The binder covered a surface of the target, a DUF1508 domain-containing protein from Gammaproteobacteria, made up of one helix face, several neighbouring loops and a small part of a strand. All structures and binding effects described here were inferred by computation, not observed in experiments.

Target sequence: MSNGKFEIYKGNDNQYWFRLKAVNGENIGKSEGYVAKQSAENGIESVRKNSQSLNNFTIKQSDRDNQWYFNLKSADNGQVILTGSEGYASKQGAEIGIESVKTNAPNAPVDDLT

Starting binder sequence: QQQQEDDDRRARRQRLMRLLLEQLAELRAKLIEAARRGGGNDKATRRRMREFRRVLAFFIEVRRRFQ

Predicted complex (target, then binder):
Amino acid sequence: MSNGKFEIYKGNDNQYWFRLKAVNGENIGKSEGYVAKQSAENGIESVRKNSQSLNNFTIKQSDRDNQWYFNLKSADNGQVILTGSEGYASKQGAEIGIESVKTNAPNAPVDDLT
Amino acid sequence: QQQQEDDDRRARRQRLMRLLLEQLAELRAKLIEAARRGGGNDKATRRRMREFRRVLAFFIEVRRRFQ
Repeated sequence: MSNGKFEIYKGNDNQYWFRLKAVNGENIGKSEGYVAKQSAENGIESVRKNSQSLNNFTIKQSDRDNQWYFNLKSADNGQVILTGSEGYASKQGAEIGIESVKTNAPNAPVDDLT
Repeated sequence: QQQQEDDDRRARRQRLMRLLLEQLAELRAKLIEAARRGGGNDKATRRRMREFRRVLAFFIEVRRRFQ
């Protein structure tokens, strides 16, 4: 019962998005927009699977705000399937974000806000 | 082989706990510093507070899973 949750929601672009939240409600990661809701649901399952290998994560420092962001890619096609919802002040912070995704994603329930 | 795997798992858990505590301490120190200057409501401070909350939630989760 210490897991966060995924939320599926409809964004301003009328597409389906998902995000991963920590148990205290803070946003850990977010998806891209999907035209079909089923594609967003498939994306969540892809995050559960791919998050279990550190090789699928990268960390970059953004030139815009100098914050550190992680990305998670699908091993199947190389597409980014989850990014940090917000940056971290340090690379070590982004590493913590990665570990949080690894821990929460396998069993986080899905909350359908659509 | 089982003993080595158990030792490796414990070591990884210990490293993660140290990293979490170090990051919490650093974030807390920066938030206290900002409050002492009277600037605790700016965008950078609010972002740091959100990061502190993310790290704290995960620290509590890790502690519970590995007790």

Binder helix 1 lay against the target helix around Q92, I96 and E99. Binder helix 2 met the same helix and reached the target loops bearing N3, N24, E26 and E86 to A89. Each trial was compared with the reference, the best design up to that point, beginning with the starting binder. Mutations always refer to binder residues.

Trial 1 made E51Q in helix 2, where the glutamate rested on target Y88 and hydrogen-bonded to the A89 backbone. Computed binding went down sharply, and no reliable complex emerged. Glutamine has nearly the same shape but no charge, suggesting that the carboxylate mattered, perhaps as a stronger hydrogen-bond acceptor.

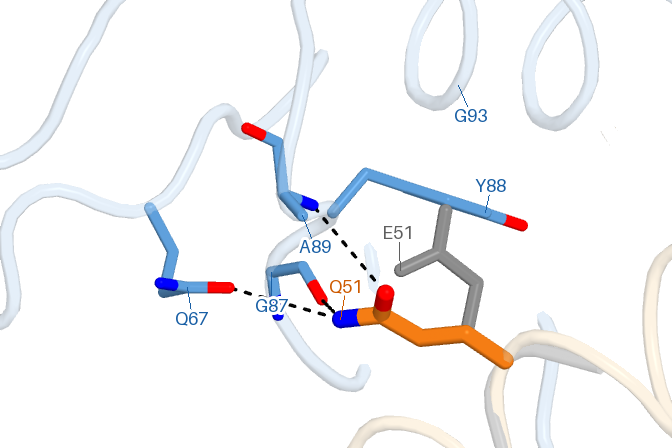
E51Q, with the old side chain in gray, the new one in orange and target residues including Y88 and A89 in blue. Only one of the repeated predictions is pictured each time, with dashes for its possible hydrogen bonds; the text goes by what most predictions agree on, which may be fewer bonds.

Trial 2 introduced Q23E in helix 1, whose glutamine hydrogen-bonded to target S90 and touched Q92 and I96. The mutation was predicted to be tolerated, with no real gain, and was not kept. E23 stayed against I96 and hydrogen-bonded to Q92 instead, possibly an even exchange, although binder R54 lost its bond to the target G87 backbone.

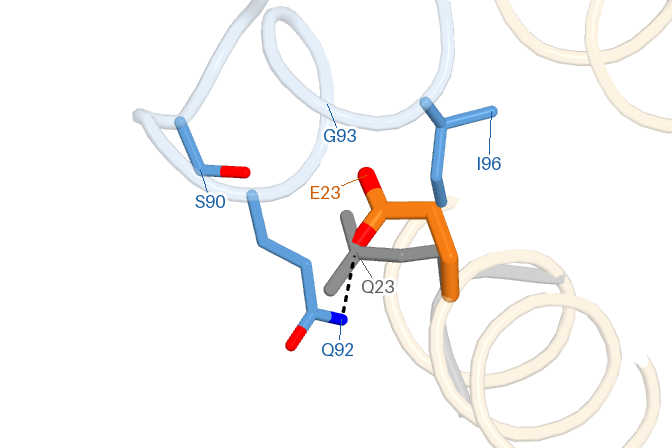
Q23E beside target S90, Q92 and I96.

In trial 3, R54I replaced a helix 2 arginine that lay against target E26 and Y88, formed a salt bridge with E86, and hydrogen-bonded to Y88 and the G87 backbone. The variant ranked far lower and could not be placed with confidence. A short, branched hydrocarbon probably supplied neither the reach nor the polar bonds of arginine.

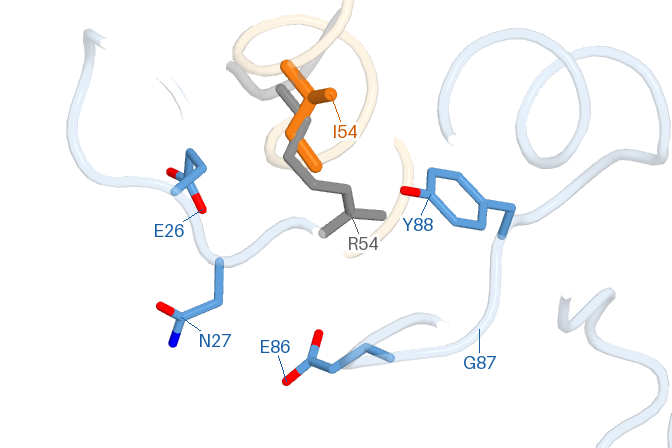
R54I with target E26, E86, G87 and Y88.

Trial 4 combined L16H, at a helix 1 contact with target E99, and E61W, at a helix 2 hydrogen bond to target N104. The pair was predicted to be severely damaging. No dependable binding geometry remained, and the effect of a more polar residue at 16 could not be separated from that of a bulky ring at 61.

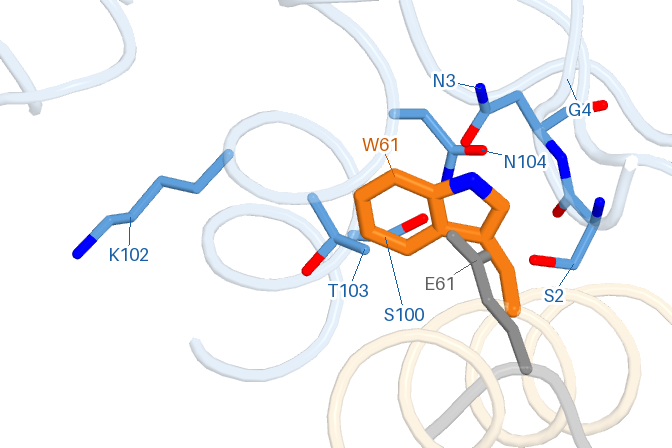
E61W, with the variant superposed on the earlier design's pose, near target S100, T103 and N104.

Trial 5 paired G40A, in a binder loop without steady target contact, with A57G, at a helix 2 alanine resting on target N24. Computed binding went up, and both mutations entered the reference. G57 only grazed N24, but binder E61 gained packing and a backbone hydrogen bond with target V23, and binder R65 bonded to the target S2 backbone. Removing the methyl group may have let the helix settle closer, though neither mutation was tested alone.

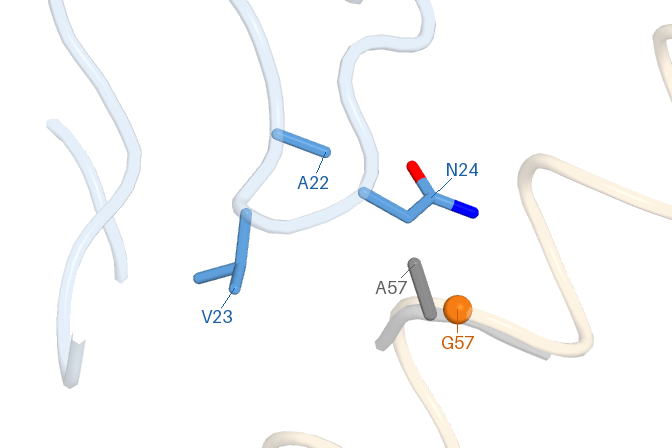
A57G next to target A22, V23 and N24.

Trial 6 tested M17L at a helix 1 position that made no lasting target contact. The variant was expected to be a weaker binder. Leucine made none either, so the contacts left the result unexplained.

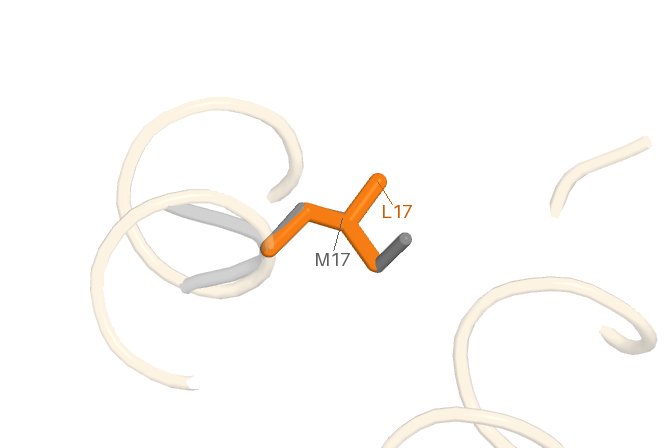
M17L, with no target residue near enough to be drawn.

With E51V, trial 7 changed the glutamate that met target Y88 and the A89 backbone. The design ranked much lower and lacked a credible bound arrangement. Valine's side chain cannot hydrogen-bond, and the result, like that of E51Q, pointed to a need for the carboxylate.

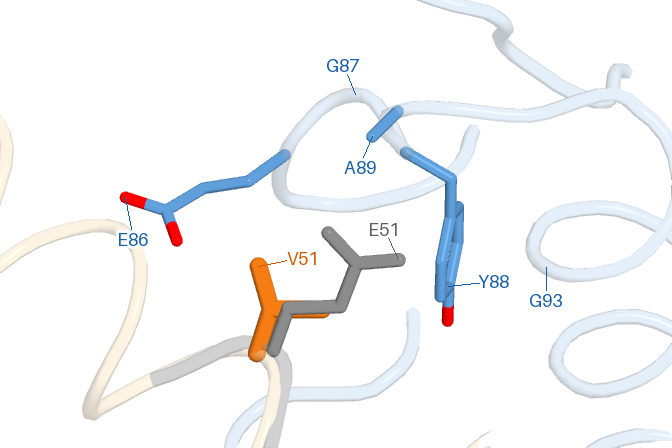
E51V near target G87, Y88 and A89.

Trial 8 made L19M in helix 1, where leucine sat against target Q92 and I96. Computed binding went down. Methionine kept both contacts, but binder Q23 lost its hold on target S90 and Q92, and binder R65 its bond to target S2. The more flexible chain may have seated the helix less precisely.

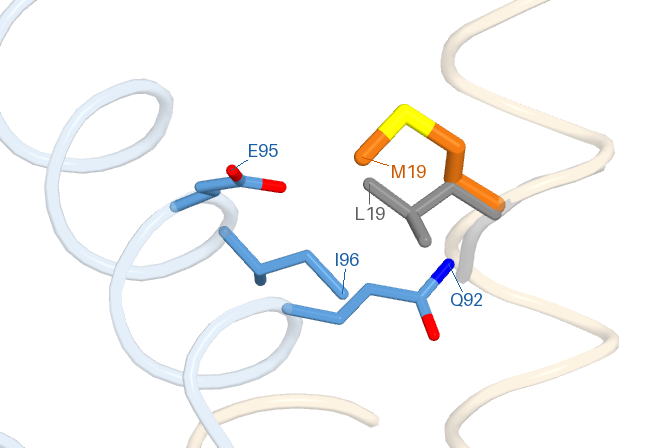
L19M with target Q92, E95 and I96.

Trial 9 joined E51D, at the contact with target Y88 and A89, to F58Y, at a helix 2 ring lying on target E99, S100 and T103. Together they were predicted to be highly damaging, leaving the binder's placement uncertain. The shorter acid may have fallen short of the backbone, or the added hydroxyl may have fitted poorly.

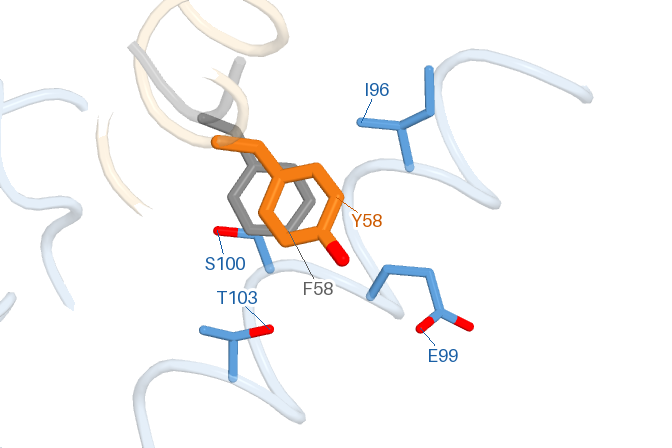
F58Y beside target I96, E99, S100 and T103.

In trial 10, R65I removed an arginine late in helix 2 that hydrogen-bonded to target N3 and the S2 backbone and leaned on T103. The variant ranked lower. Isoleucine scarcely reached T103, while binder Q23 lost its bond to target S90 and binder V55 left target I96. The long polar side chain had probably tethered this end of the helix.

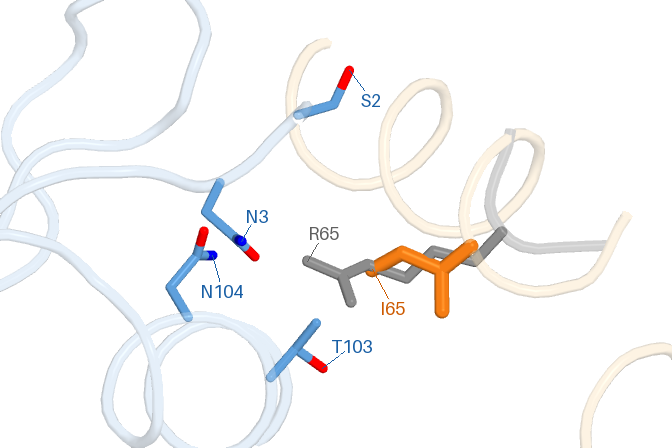
R65I near target S2, N3 and T103.

Trial 11 applied R54F to the arginine that engaged target E26, E86, G87 and Y88. A weaker binder was expected. The ring packed against E26, Y88, G97 and S100 without arginine's polar bonds, and hydrogen bonds from binder Q23 to target S90 and binder E61 to target V23 disappeared. Broad aromatic packing may explain why the loss was milder than with isoleucine.

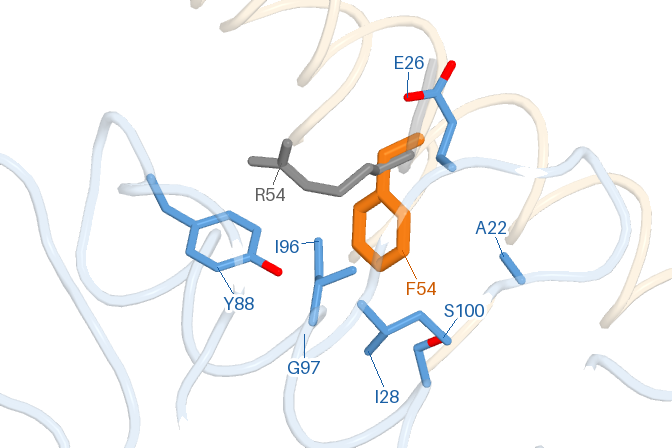
R54F among target E26, Y88, G97 and S100.

Trial 12 carried F58N and E61T, altering the ring on target E99, S100 and T103 and the glutamate bonded to target V23 and N104. Computed binding went down steeply, with no well-defined complex. Both replacements were smaller, so lost packing, lost hydrogen bonds or both could have been responsible.

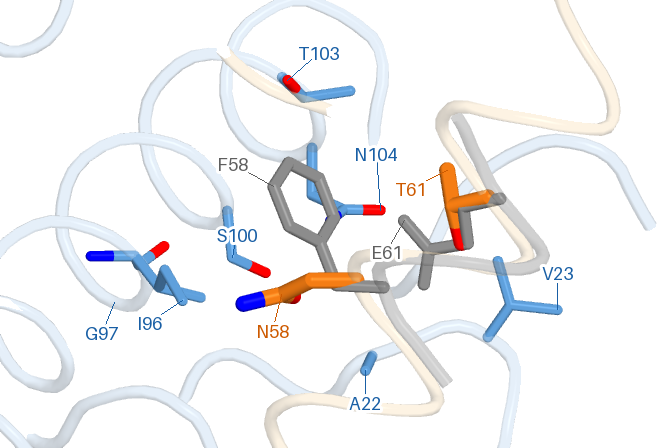
F58N and E61T, superposed on the earlier design's pose, with target V23, S100, T103 and N104.

Trial 13 introduced R50H, at a helix 2 salt bridge with target E86, and F58H, at the ring on the target helix. This design ranked far lower, and its position on the target was unresolved. Histidine, mostly neutral yet polar, plausibly replaced neither arginine's charge nor phenylalanine's hydrophobic face, though their separate costs were unknown.

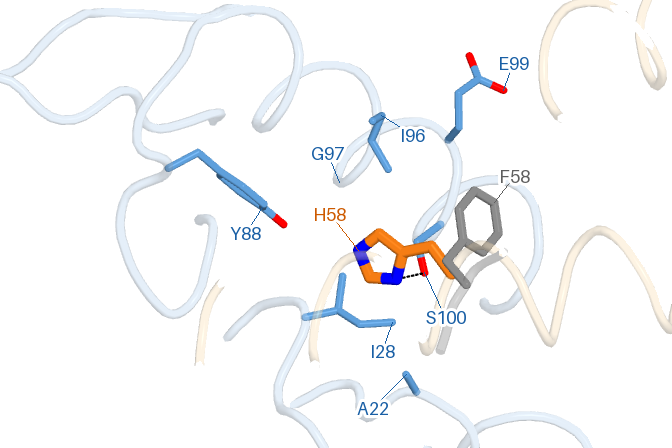
F58H with target Y88, I96, E99 and S100.

Trial 14 made G39E at a loop glycine with no steady target contact. The mutation was predicted to be advantageous and joined the reference. E39 also made no steady contact, while binder K30 and R48 lost packing against target A89, and R48 a hydrogen bond to target Q67. The contacts did not explain the gain; a change in loop flexibility or charge was one possibility.

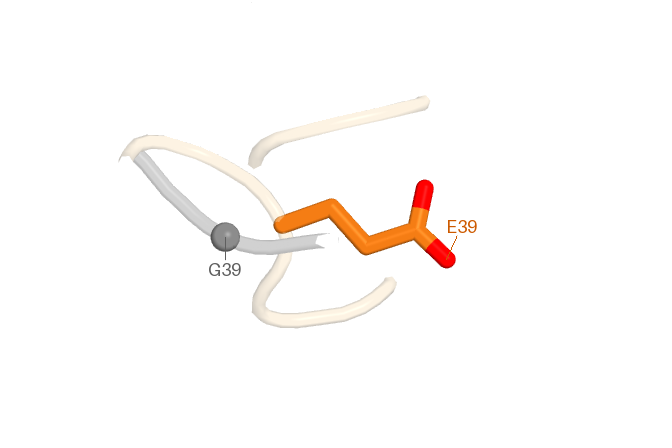
G39E, with no target residue close enough to show.

Trial 15 combined E51Q, at the contact with target Y88 and A89, and F58V, at the contact with target E99, S100 and T103. The variant was expected to be a much weaker binder. Q51 retained the glutamate's contacts, V58 touched target I96 and S100, and binder E61 lost its hydrogen bonds to target V23 and N104. Both the missing charge and the smaller hydrophobic surface could have contributed.

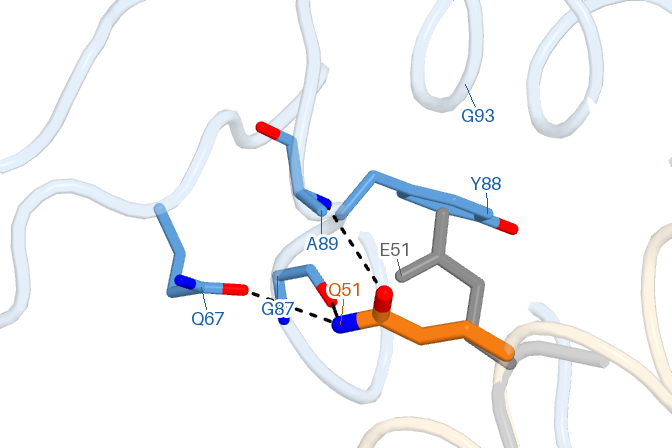
E51Q alongside target Q67, Y88 and A89.

In trial 16, L19R changed the leucine on target Q92 and I96, and R54I the arginine spanning target E26 and E86 to Y88. Computed binding went down greatly. R19 merely brushed target I96 and E99, and I54 met target E26, I28 and Y88 without polar bonds. Binder Q23 lost packing on target Q92, and a new bond from binder R50 to the target N27 backbone apparently could not compensate. Given trial 3, R54I alone may have sufficed for the drop.

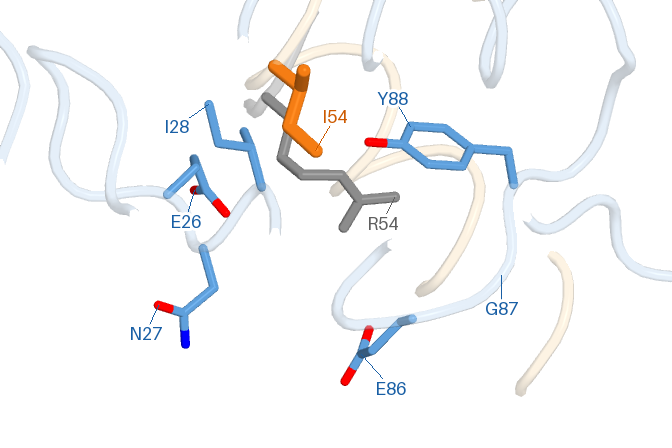
R54I near target E26, I28, E86 and Y88.

Trial 17 tested E51W with R65Y, replacing the hydrogen-bond partners of target A89 and of target S2 and N3, respectively. The pair was predicted to be very damaging and gave no trustworthy complex. This agreed with the earlier single mutations, which suggested that both sites preferred their charged residues.

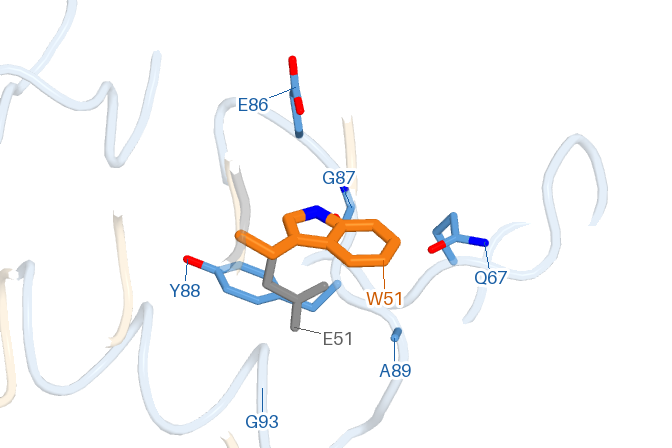
E51W beside target Q67, Y88 and A89.

Trial 18 made F58V alone, removing the ring from target E99, S100 and T103. The variant ranked much lower, with no convincing bound position. Hydrophobicity by itself seemed insufficient, as valine was probably too small to cover this stretch of helix.

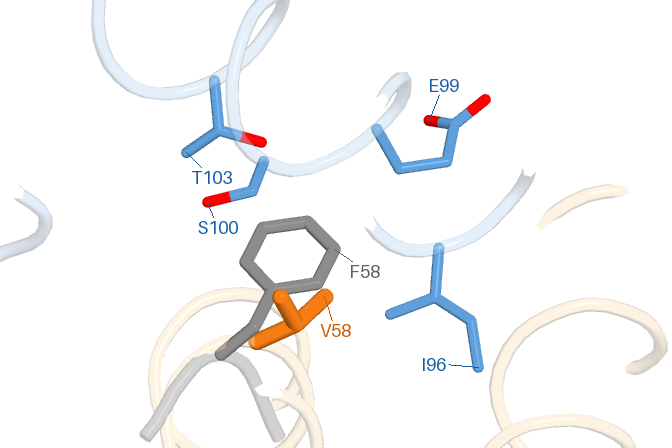
F58V with target I96, E99, S100 and T103.

Trial 19 coupled F58S, at that same ring, with E61V, at the glutamate bonded to target V23 and N104. Computed binding went down by a wide margin, and the binder could not be reliably positioned. Loss of the ring was a likely cause, although valine's inability to make those bonds may have added to it.

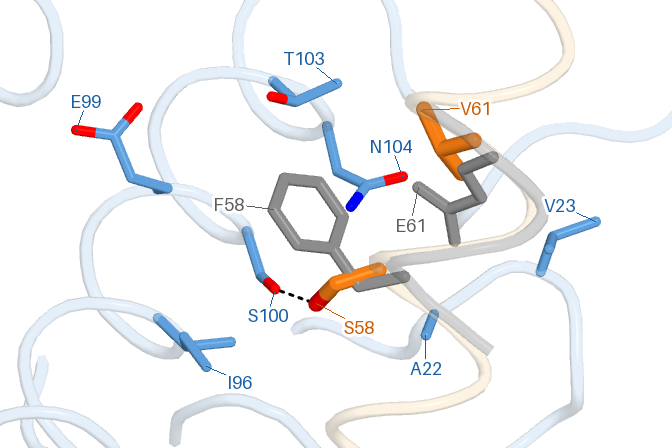
E61V and F58S near target V23, S100, T103 and N104.

The best design overall came from trial 14 and carried G39E, G40A and A57G. It ranked higher than the starting binder and had a confidently predicted interface.

Final binder sequence: QQQQEDDDRRARRQRLMRLLLEQLAELRAKLIEAARRGEANDKATRRRMREFRRVLGFFIEVRRRFQ

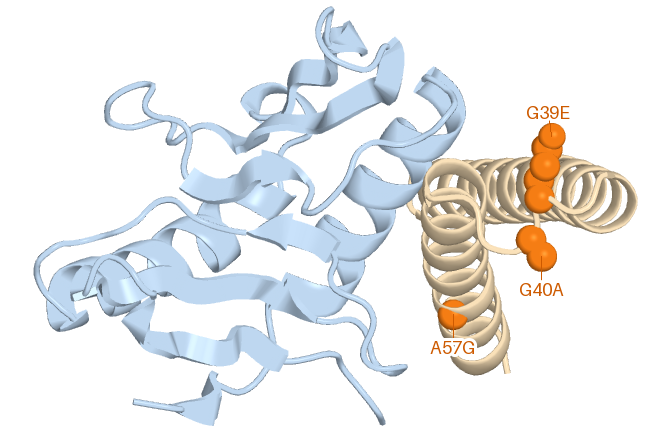
The whole final complex, with the target pale blue, the binder pale orange and side chains differing from the start as orange spheres.

The predictions favored a binder anchored through helix 2 by a glutamate at 51 for target Y88 and the A89 backbone, an arginine at 54 for target E26 and E86 to Y88, and a phenylalanine at 58 for the target helix. Arginine at 65 and leucine at 19 gave support, while position 23 accepted glutamine or glutamate. Binder L16, R50 and E61 also made contacts but were changed only in pairs, leaving their own importance uncertain. The predicted gains came from the margins, with glutamate at loop position 39 and with alanine at 40 together with glycine at 57. The changes to avoid were removing the charge at 51, 54 or 65 and shrinking the side chain at 58, and even the mild swaps M17L and L19M were disfavored.